The target is an ABM domain-containing protein from Pseudomonas.

Target sequence, whose residues carry no prefix: MTIEAVTTVKIRAREVDSKKVEDQLAMGAAVLSRAAGCLNCLYTRRFSRSPEWILSTYWVDRASMAENMSSHQMQDFIRDIYECSLEVDFRCFVADGK

Starting antibody Fv, numbered sequentially along its heavy (H:) and light (L:) chains: VH: QVQLKQSGAELMKPGASVKISCKATGYDITEYFMEWVKQRPGHGLEWIGEINAEIFFKNYNEKFKGKATLTADTSSNTAYMQLSSLTSEDSAVYYCARRDRRLFSRDGAEGFGFWGQGTSVTVSS VL: DIQLTQSPASLSASVGETVTITCRASGNKDIAVAWYQQKQGKSPQLLVYNTNNLEDGVPSRFSGSGSGTQYSLKINSLQPEDFGNYYCQHHLRFSATFGGGTKLELK

Folding the sequences together gives this model.
């Protein structure tokens, strides 16, 4: 088992929207954890306790990550997280040397 | 020194398809939404749709679903719009534009701060 | 669907005058607008974002304001280069709408 790809979502929100963001992250992480090729999915809050999070999803290969990114479920999650956030930044990373 | 350079004017026949390119320099297209806008003489500006090239996330004006297809090639830093089943109503100037990212801008009025020069598409009979 | 109605559709003014262009949103209350200038044969250029923030490099004689369903672009002391078309825009999260435009002509 090797991690070949990582998806990150960095989120910033108003403090009053923190519960909404965390609810969406919990739901999104649950769905992503069941996706084919997902090795792990978790979210963390910025150390400073400001209303900022990162959701990280670890993939067995690039194909699994790409298939998930185009899925209806992922597109719905993207829309839902944008709805309750001030800033959202999605990034995809692949293993070095590949 | 952000620039968006679009492909040249196109003279097309009805029923054909055309693909317009928008090459970005001075920034990475995966960092911003790319917007597409139609302008017919006398009709002002009309939003077609947008794409986030990092995650292939796309949104279309309902009027243009089935007409326009947005794609991107991150290796060439180029966004594309394909128009299908061309009719005379598709004759217009088409622009690409970059949606700016503003800190604390939740309301969606971030503005399109950089525009391509436009691509004229003329559909003959 | 949110519609933006600009008024006036056409406006004649002299150099040195102050003009105001308005943009009214249908049925919405807490929107934000952007404003663009488009000179004949050129691409649009962003003037104002988020209702009242001036884009870098835009002369301070331009200003935006508004709230609720009414928004305005004000141009103080018109210069020769200010004549052209003006558009308001609302960009909802995953959609955008432009106003119908205002043509500003030299009187």

Every structure and binding change described here comes from computation, and none has been observed in an experiment.

What happens when the starting antibody receives H:L103I/H:D107Y/L:F94L?

Prediction: The modelled interface improves, and this design becomes the reference. In CDR-H3, H:I103 lies against D89, whereas the leucine lay against E87. H:D107 had no lasting contact, but the tyrosine reaches L86, plausibly a better partner for a ring than for a carboxylate. In CDR-L3, L:L94 keeps the phenylalanine's contacts with R79 and Y82. Nearby H:F56 also settles against A66 and M69. No single substitution can take the credit.

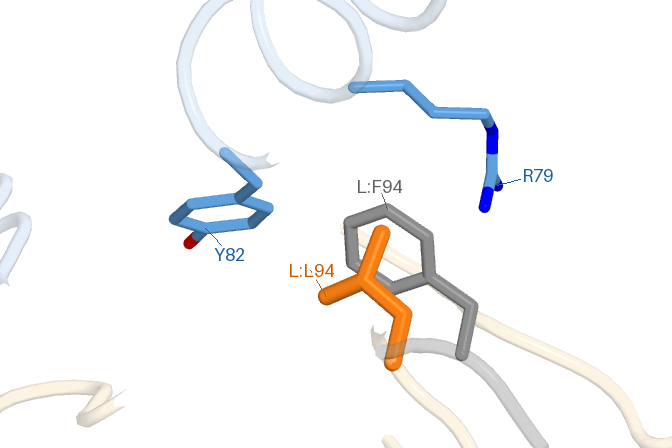
L:F94L beside R79 and Y82, with the old side chain gray, the new one orange and target residues blue. In every panel, a dashed line is a polar contact in that particular model; the text counts only contacts that most of the models share.

How does the reference respond to H:N59G/H:I103M/H:S105Q?

Prediction: The combination is predicted to be deleterious, so the reference stands. H:N59, in CDR-H2, hydrogen-bonds to R79 on a target helix, and glycine has no side chain to do so. H:M103 still meets D89, and H:Q105 gains contact with E87 where serine only grazed L86. The lost hydrogen bond is a likely cost, perhaps along with a looser loop.

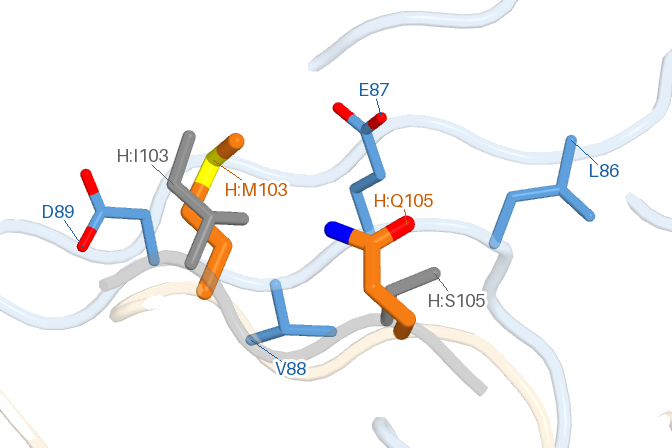
H:I103M/H:S105Q with target residues L86, E87, V88 and D89.

Within CDR-H3, what follows from H:R102Y/H:F104V?

Prediction: This design is a poorer predicted binder and is set aside. H:R102 forms a salt bridge with D89 and a hydrogen bond to the F90 backbone. Tyrosine loses both and keeps only the contact with R91, so relieving the like-charge pairing there apparently does not compensate. The smaller H:V104 still touches Y82 and pairs with the V88 backbone, but H:F57 loses Y82.

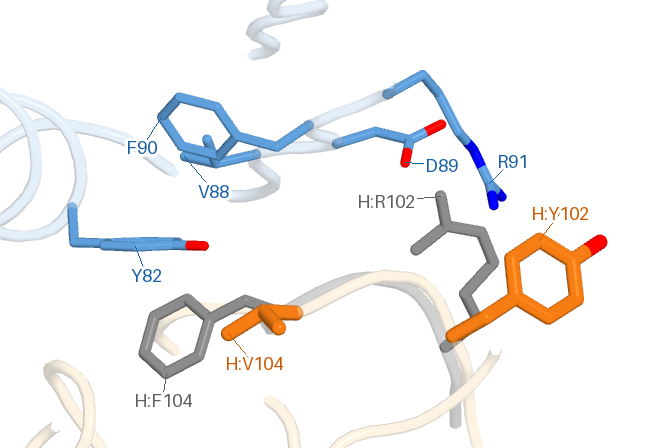
H:R102Y/H:F104V with Y82, V88, D89, F90 and R91.

Does it matter which positive residue faces E87, as tested by H:R101K?

Prediction: The exchange is predicted to be neutral, and the reference keeps its arginine. Lysine makes the same salt bridge with E87, while H:F56 slips from A66 at no evident cost. This CDR-H3 position seems to care more about charge than about the shape of the group carrying it.

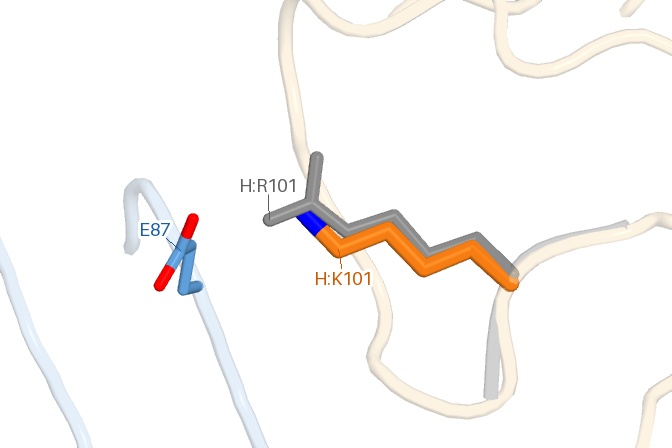
H:R101K beside E87.

Turning to CDR-H2, what is the effect of H:I55Y/H:F57S/H:N59T?

Prediction: The modelled interface deteriorates sharply, and the design is dropped. In the reference, H:I55 rests on M69 and F90, H:F57 covers I78, R79 and Y82, and H:N59 bonds to R79. The variant cannot be placed reliably, so its contacts are unknown. Crowding by tyrosine and the loss of the phenylalanine ring could both disturb this largely hydrophobic patch.

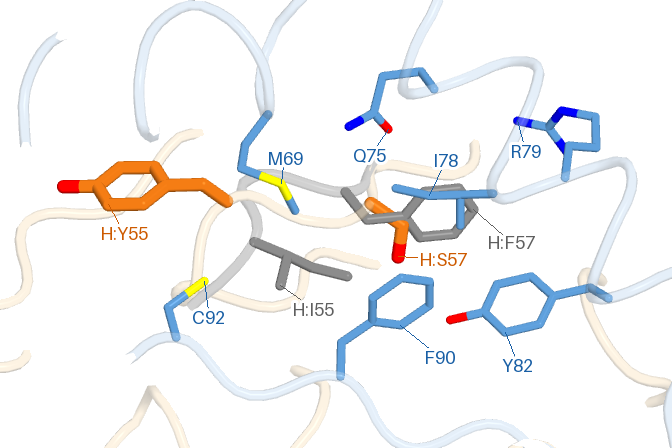
H:I55Y/H:F57S laid onto the earlier design's pose, with M69, I78, R79, Y82 and F90.

What about exchanging one aromatic residue for another in CDR-H1, with H:F33W?

Prediction: Tryptophan is predicted to be advantageous, and the design is the new reference. Phenylalanine only brushes Y82, whereas the larger indole sits firmly against it. Because this substitution comes alone, the gain belongs to it, and it probably arises from filling space beside the target's ring.

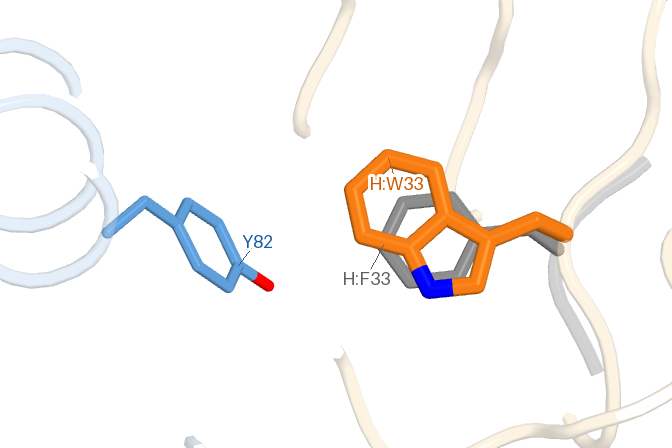
H:F33W beside Y82.

With that tryptophan in place, how does H:I55V/H:S105W fare?

Prediction: The pair is predicted to be severely damaging, leaving the reference unchanged. H:I55 contacts M69, I78 and F90, and its backbone bonds to Q75, while H:S105 skims L86 and E87. No dependable arrangement emerges for the variant. Valine may underfill the hydrophobic patch, or tryptophan may be too bulky beside the target strand, and we cannot separate the two.

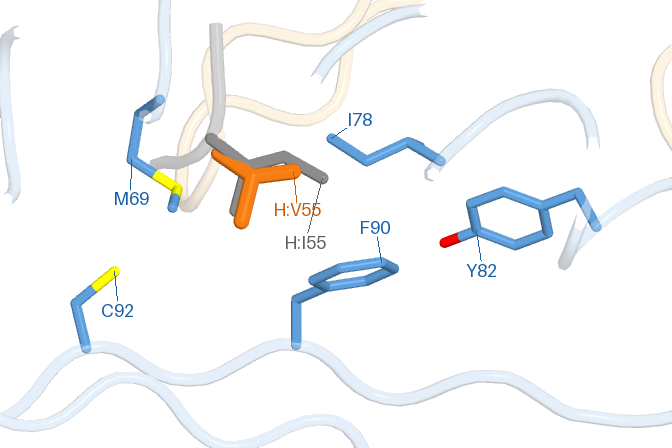
H:I55V with M69, I78, Y82, F90 and C92.

What comes of changing three loops at once with H:F56W/H:R106E/L:S95T?

Prediction: The result is a poorer predicted binder, which is not kept. H:F56 lies on M69 and S70, but tryptophan leaves them and merely grazes Q75. H:R106 bonds to the backbone of E83, S85 and L86, whereas glutamate is only loosely near R14 and L86. The H:R101 salt bridge with E87 also disappears. Neither residue at L:95 engages the target, so the heavy-chain losses are the likelier cause.

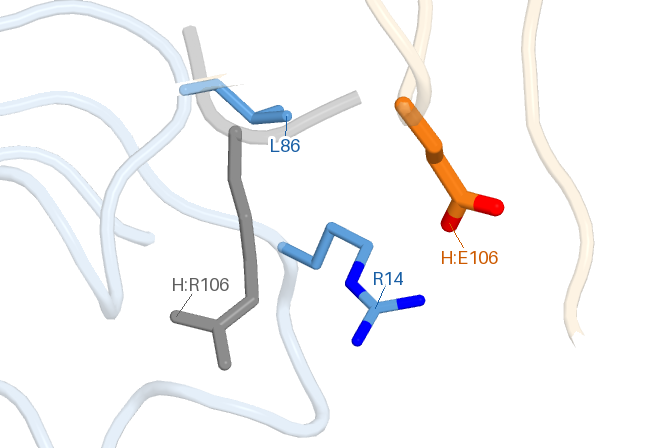
H:R106E with R14 and L86, the old binder laid onto the new pose.

Suppose the same glutamate has different company, in H:E31D/H:F104Y/H:R106E?

Prediction: Here the modelled interface deteriorates, and the reference stays. H:D31 forms a salt bridge with R91 that the glutamate there did not, and H:E106 forms one with R14. However, position 106 gives up its backbone bonds, and H:Y104 moves to R12 and E87, abandoning the phenylalanine's hold on Y82 and V88. New charge pairs apparently cannot repay a displaced CDR-H3.

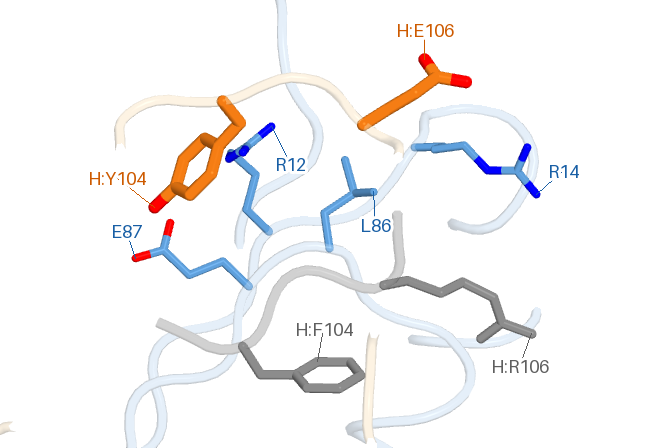
H:F104Y/H:R106E with R12, R14, L86 and E87, the old binder laid onto the new pose.

What if two polar CDR-H2 residues become hydrophobic, through H:E54I/H:N59L?

Prediction: This is predicted to be strongly deleterious and is not carried forward. H:I54 still touches C92 but lacks the glutamate's hydrogen bond to its backbone. H:L59 likewise cannot bond to R79 and hardly reaches it. H:F56 also loses M69. These positions seem to need polar groups, even though their neighbours in the loop are hydrophobic.

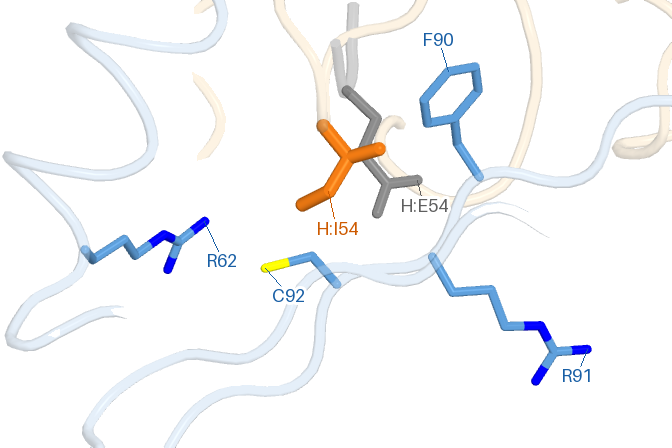
H:E54I with R62, F90, R91 and C92.

How does the interface take H:N52F/H:F104Y?

Prediction: Together they are predicted to be beneficial, and this design takes over as the reference. H:Y104 retains the contacts with Y82 and V88, including the backbone pairing with V88, and adds a hydrogen bond to the Y82 backbone, presumably through its hydroxyl. In CDR-H2, H:F52 lightly touches Y82 and F90, where asparagine grazed only Y82, and H:I55 now reaches Y82 too. Either substitution may contribute. Notice that the tyrosine sat quite differently when it came with H:E31D/H:R106E.

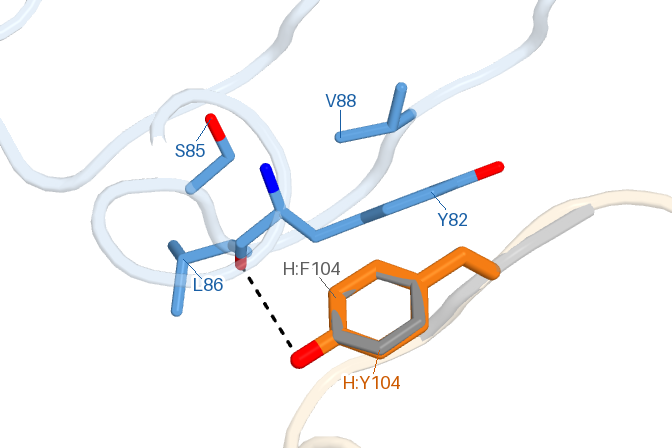
H:F104Y with Y82, S85, L86 and V88.

From this reference, where does H:F56W/H:R101E/H:R106E lead?

Prediction: It leads to a poorer predicted binder, so nothing is adopted. This time H:W56 preserves the phenylalanine's contacts with A66, M69 and S70. H:E101 loses the salt bridge with E87, as expected when an acid faces an acid. H:E106 pairs with R14 and holds on to L86 but no longer bonds to E83 or S85. The charge reversals are the more probable culprits.

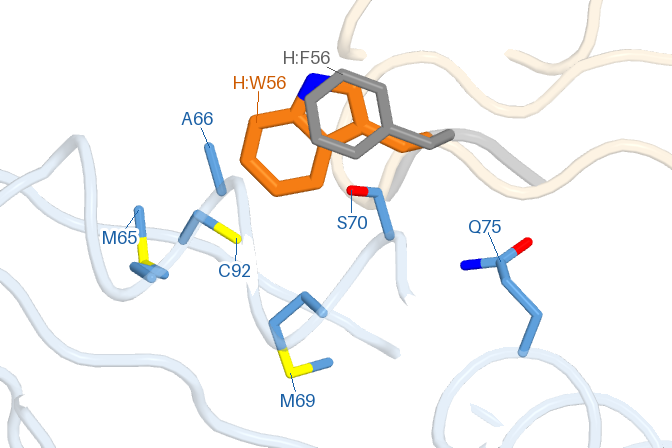
H:F56W with M65, A66, M69, S70 and Q75.

What does H:R106E do by itself?

Prediction: Alone, it is predicted to be highly damaging, and arginine stays. Glutamate gains the R14 salt bridge and keeps the L86 contacts, but the bonds to the E83 and S85 backbones vanish, as does the one from H:Y104 to Y82. Arginine can donate hydrogen bonds to carbonyls where the helix ends, and glutamate cannot, which probably outweighs the new charge pair. The contacts do not explain why the previous design, which also contains this substitution, suffers less.

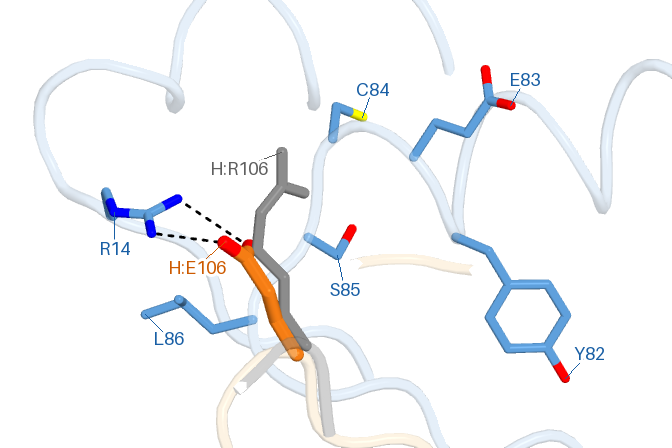
H:R106E with R14, Y82, E83, S85 and L86.

Back in CDR-H2, what is the consequence of H:K58V?

Prediction: The modelled interface deteriorates, and the lysine is retained. H:K58 bonds to R79 through its own backbone, whereas valine only skims Q75 and R79. H:R106 also loses its bond to S85. Valine has the same backbone groups, so the effect is presumably indirect, perhaps a shift in the loop caused by its branched side chain.

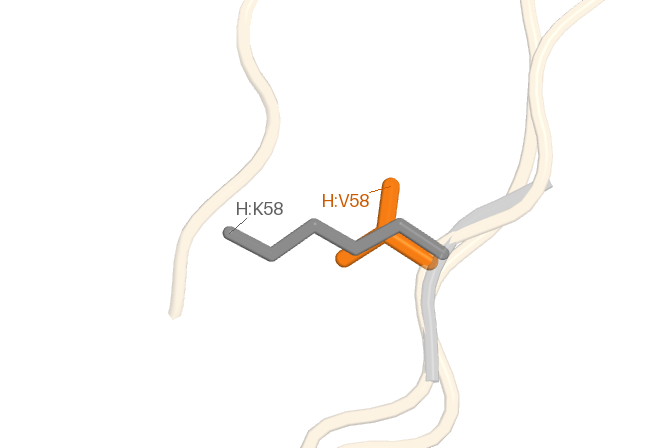
H:K58V, with no target residue close enough to be drawn.

And what of H:R106E/H:G113D/L:E55A?

Prediction: This design is a much poorer predicted binder, and the reference holds. Neither H:113 nor L:55 has a lasting target contact before or after. H:E106 still leans on L86 but makes none of the arginine's backbone bonds, and H:R101 takes over D89 and F90 from H:R102. CDR-H3 appears to rearrange, and the added substitutions fail to rescue the glutamate.

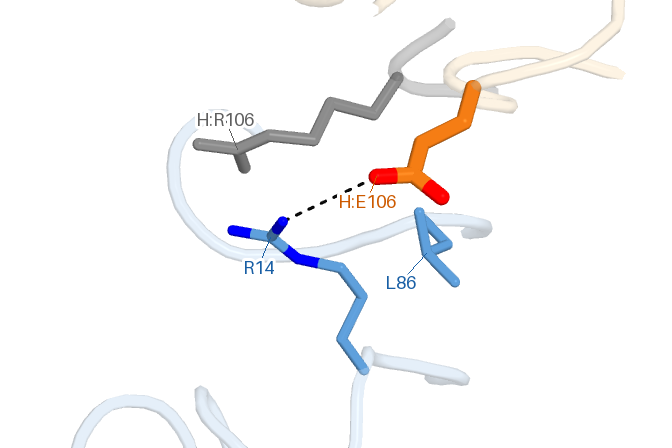
H:R106E with R14 and L86, the old binder laid onto the new pose.

What happens with an uncharged residue at 106 and the original one at 52, in H:F52N/H:R106V?

Prediction: The pair is predicted to be markedly deleterious and is discarded. Valine touches S85 and L86 and keeps the backbone pairing with L86 but, like glutamate, makes no hydrogen bond to E83 or S85. H:N52 loses the light contact with F90, while H:I55 leaves Y82 and H:F56 leaves A66 and S70. The reversion may share the blame, but the result fits a need for a hydrogen-bond donor at 106.

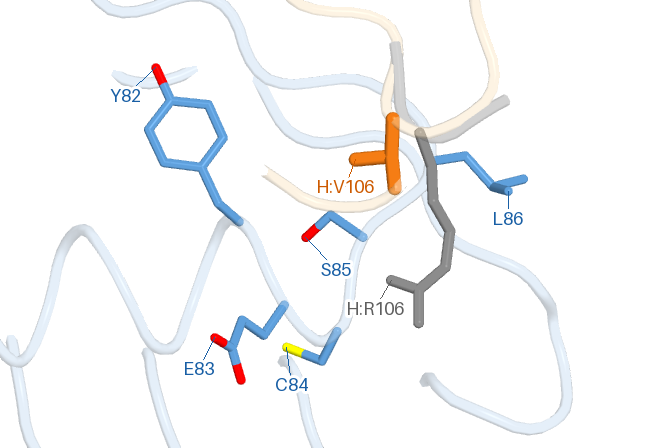
H:R106V with Y82, E83, C84, S85 and L86.

How does CDR-H3 respond to H:R102Y/H:Y104A/H:Y107Q?

Prediction: The modelled interface deteriorates greatly, so the reference remains. H:Y102 bonds to R91 but forfeits the arginine's links to D89 and F90. H:A104 still touches Y82, without the hydrogen bond to it or any hold on V88. H:Q107 loses the tyrosine's contact with L86. H:I55 and H:F57 also leave Y82, which suggests that weakening the grip on the strand unsettles CDR-H2 too.

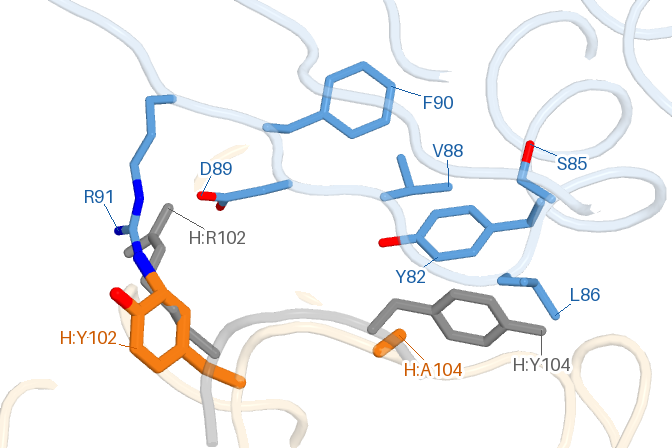
H:R102Y/H:Y104A with Y82, V88, D89, F90 and R91.

What results from the adjacent substitutions H:F57S/H:K58R?

Prediction: They are predicted to be very damaging and are not kept. The reference has H:F57 spread across I78, R79 and Y82 and the H:K58 backbone bonded to R79, whereas the variant finds no trustworthy placement. Arginine preserves the lysine's charge, so the lost ring is the stronger suspect. Both designs containing H:F57S behave this way, although neither tests it alone.

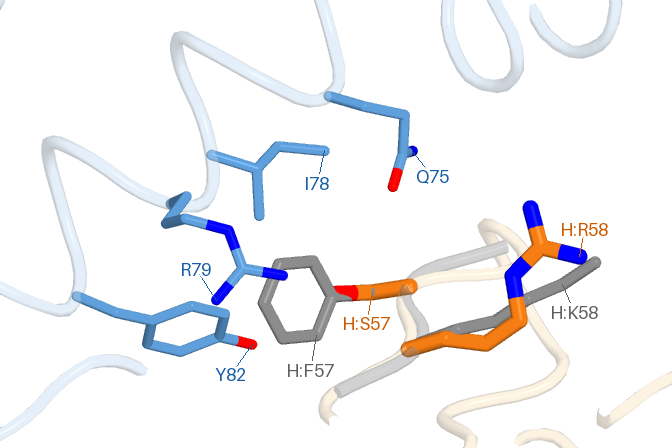
H:F57S/H:K58R laid onto the earlier design's pose, with Q75, I78, R79 and Y82.

The best design overall carries H:F33W/H:N52F/H:L103I/H:F104Y/H:D107Y/L:F94L. It is a far better predicted binder than the starting antibody, and its interface is modelled with confidence.

Its sequence is: VH: QVQLKQSGAELMKPGASVKISCKATGYDITEYWMEWVKQRPGHGLEWIGEIFAEIFFKNYNEKFKGKATLTADTSSNTAYMQLSSLTSEDSAVYYCARRDRRIYSRYGAEGFGFWGQGTSVTVSS VL: DIQLTQSPASLSASVGETVTITCRASGNKDIAVAWYQQKQGKSPQLLVYNTNNLEDGVPSRFSGSGSGTQYSLKINSLQPEDFGNYYCQHHLRLSATFGGGTKLELK

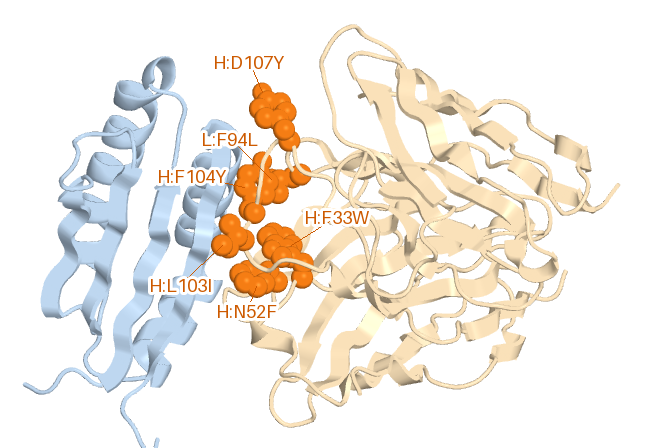
The whole final complex, with the target pale blue, the binder pale orange and side chains that differ from the start as orange spheres.

So what does this target want from a binder? On its helical face, the predictions favor hydrophobic and aromatic side chains. Y82 is the hub, surrounded by H:W33, H:I55, H:F57, H:Y104 and L:L94, while H:I55 and H:F56 cover the patch around M69. Polar partners are favored at the edges, with H:E54 bonding to C92, and H:N59 and the H:K58 backbone to R79.

Along the strand, the predictions favor positive residues facing the acids: arginine or lysine at H:101 for E87, and arginine at H:102 for D89. They also favor H:Y104 pairing with V88, H:Y107 against L86, and H:R106 bonding to the backbone of E83 and S85.

The clearest changes to avoid are glutamate at H:106 and valine at H:58. Designs that alter H:I55, shrink H:F57 or H:104, or remove the polar groups at H:54 and H:59 are also disfavored, though these changes appear only in combination. Above all, the predictions favor adding contact around the existing hydrogen bonds over trading those bonds for a new salt bridge.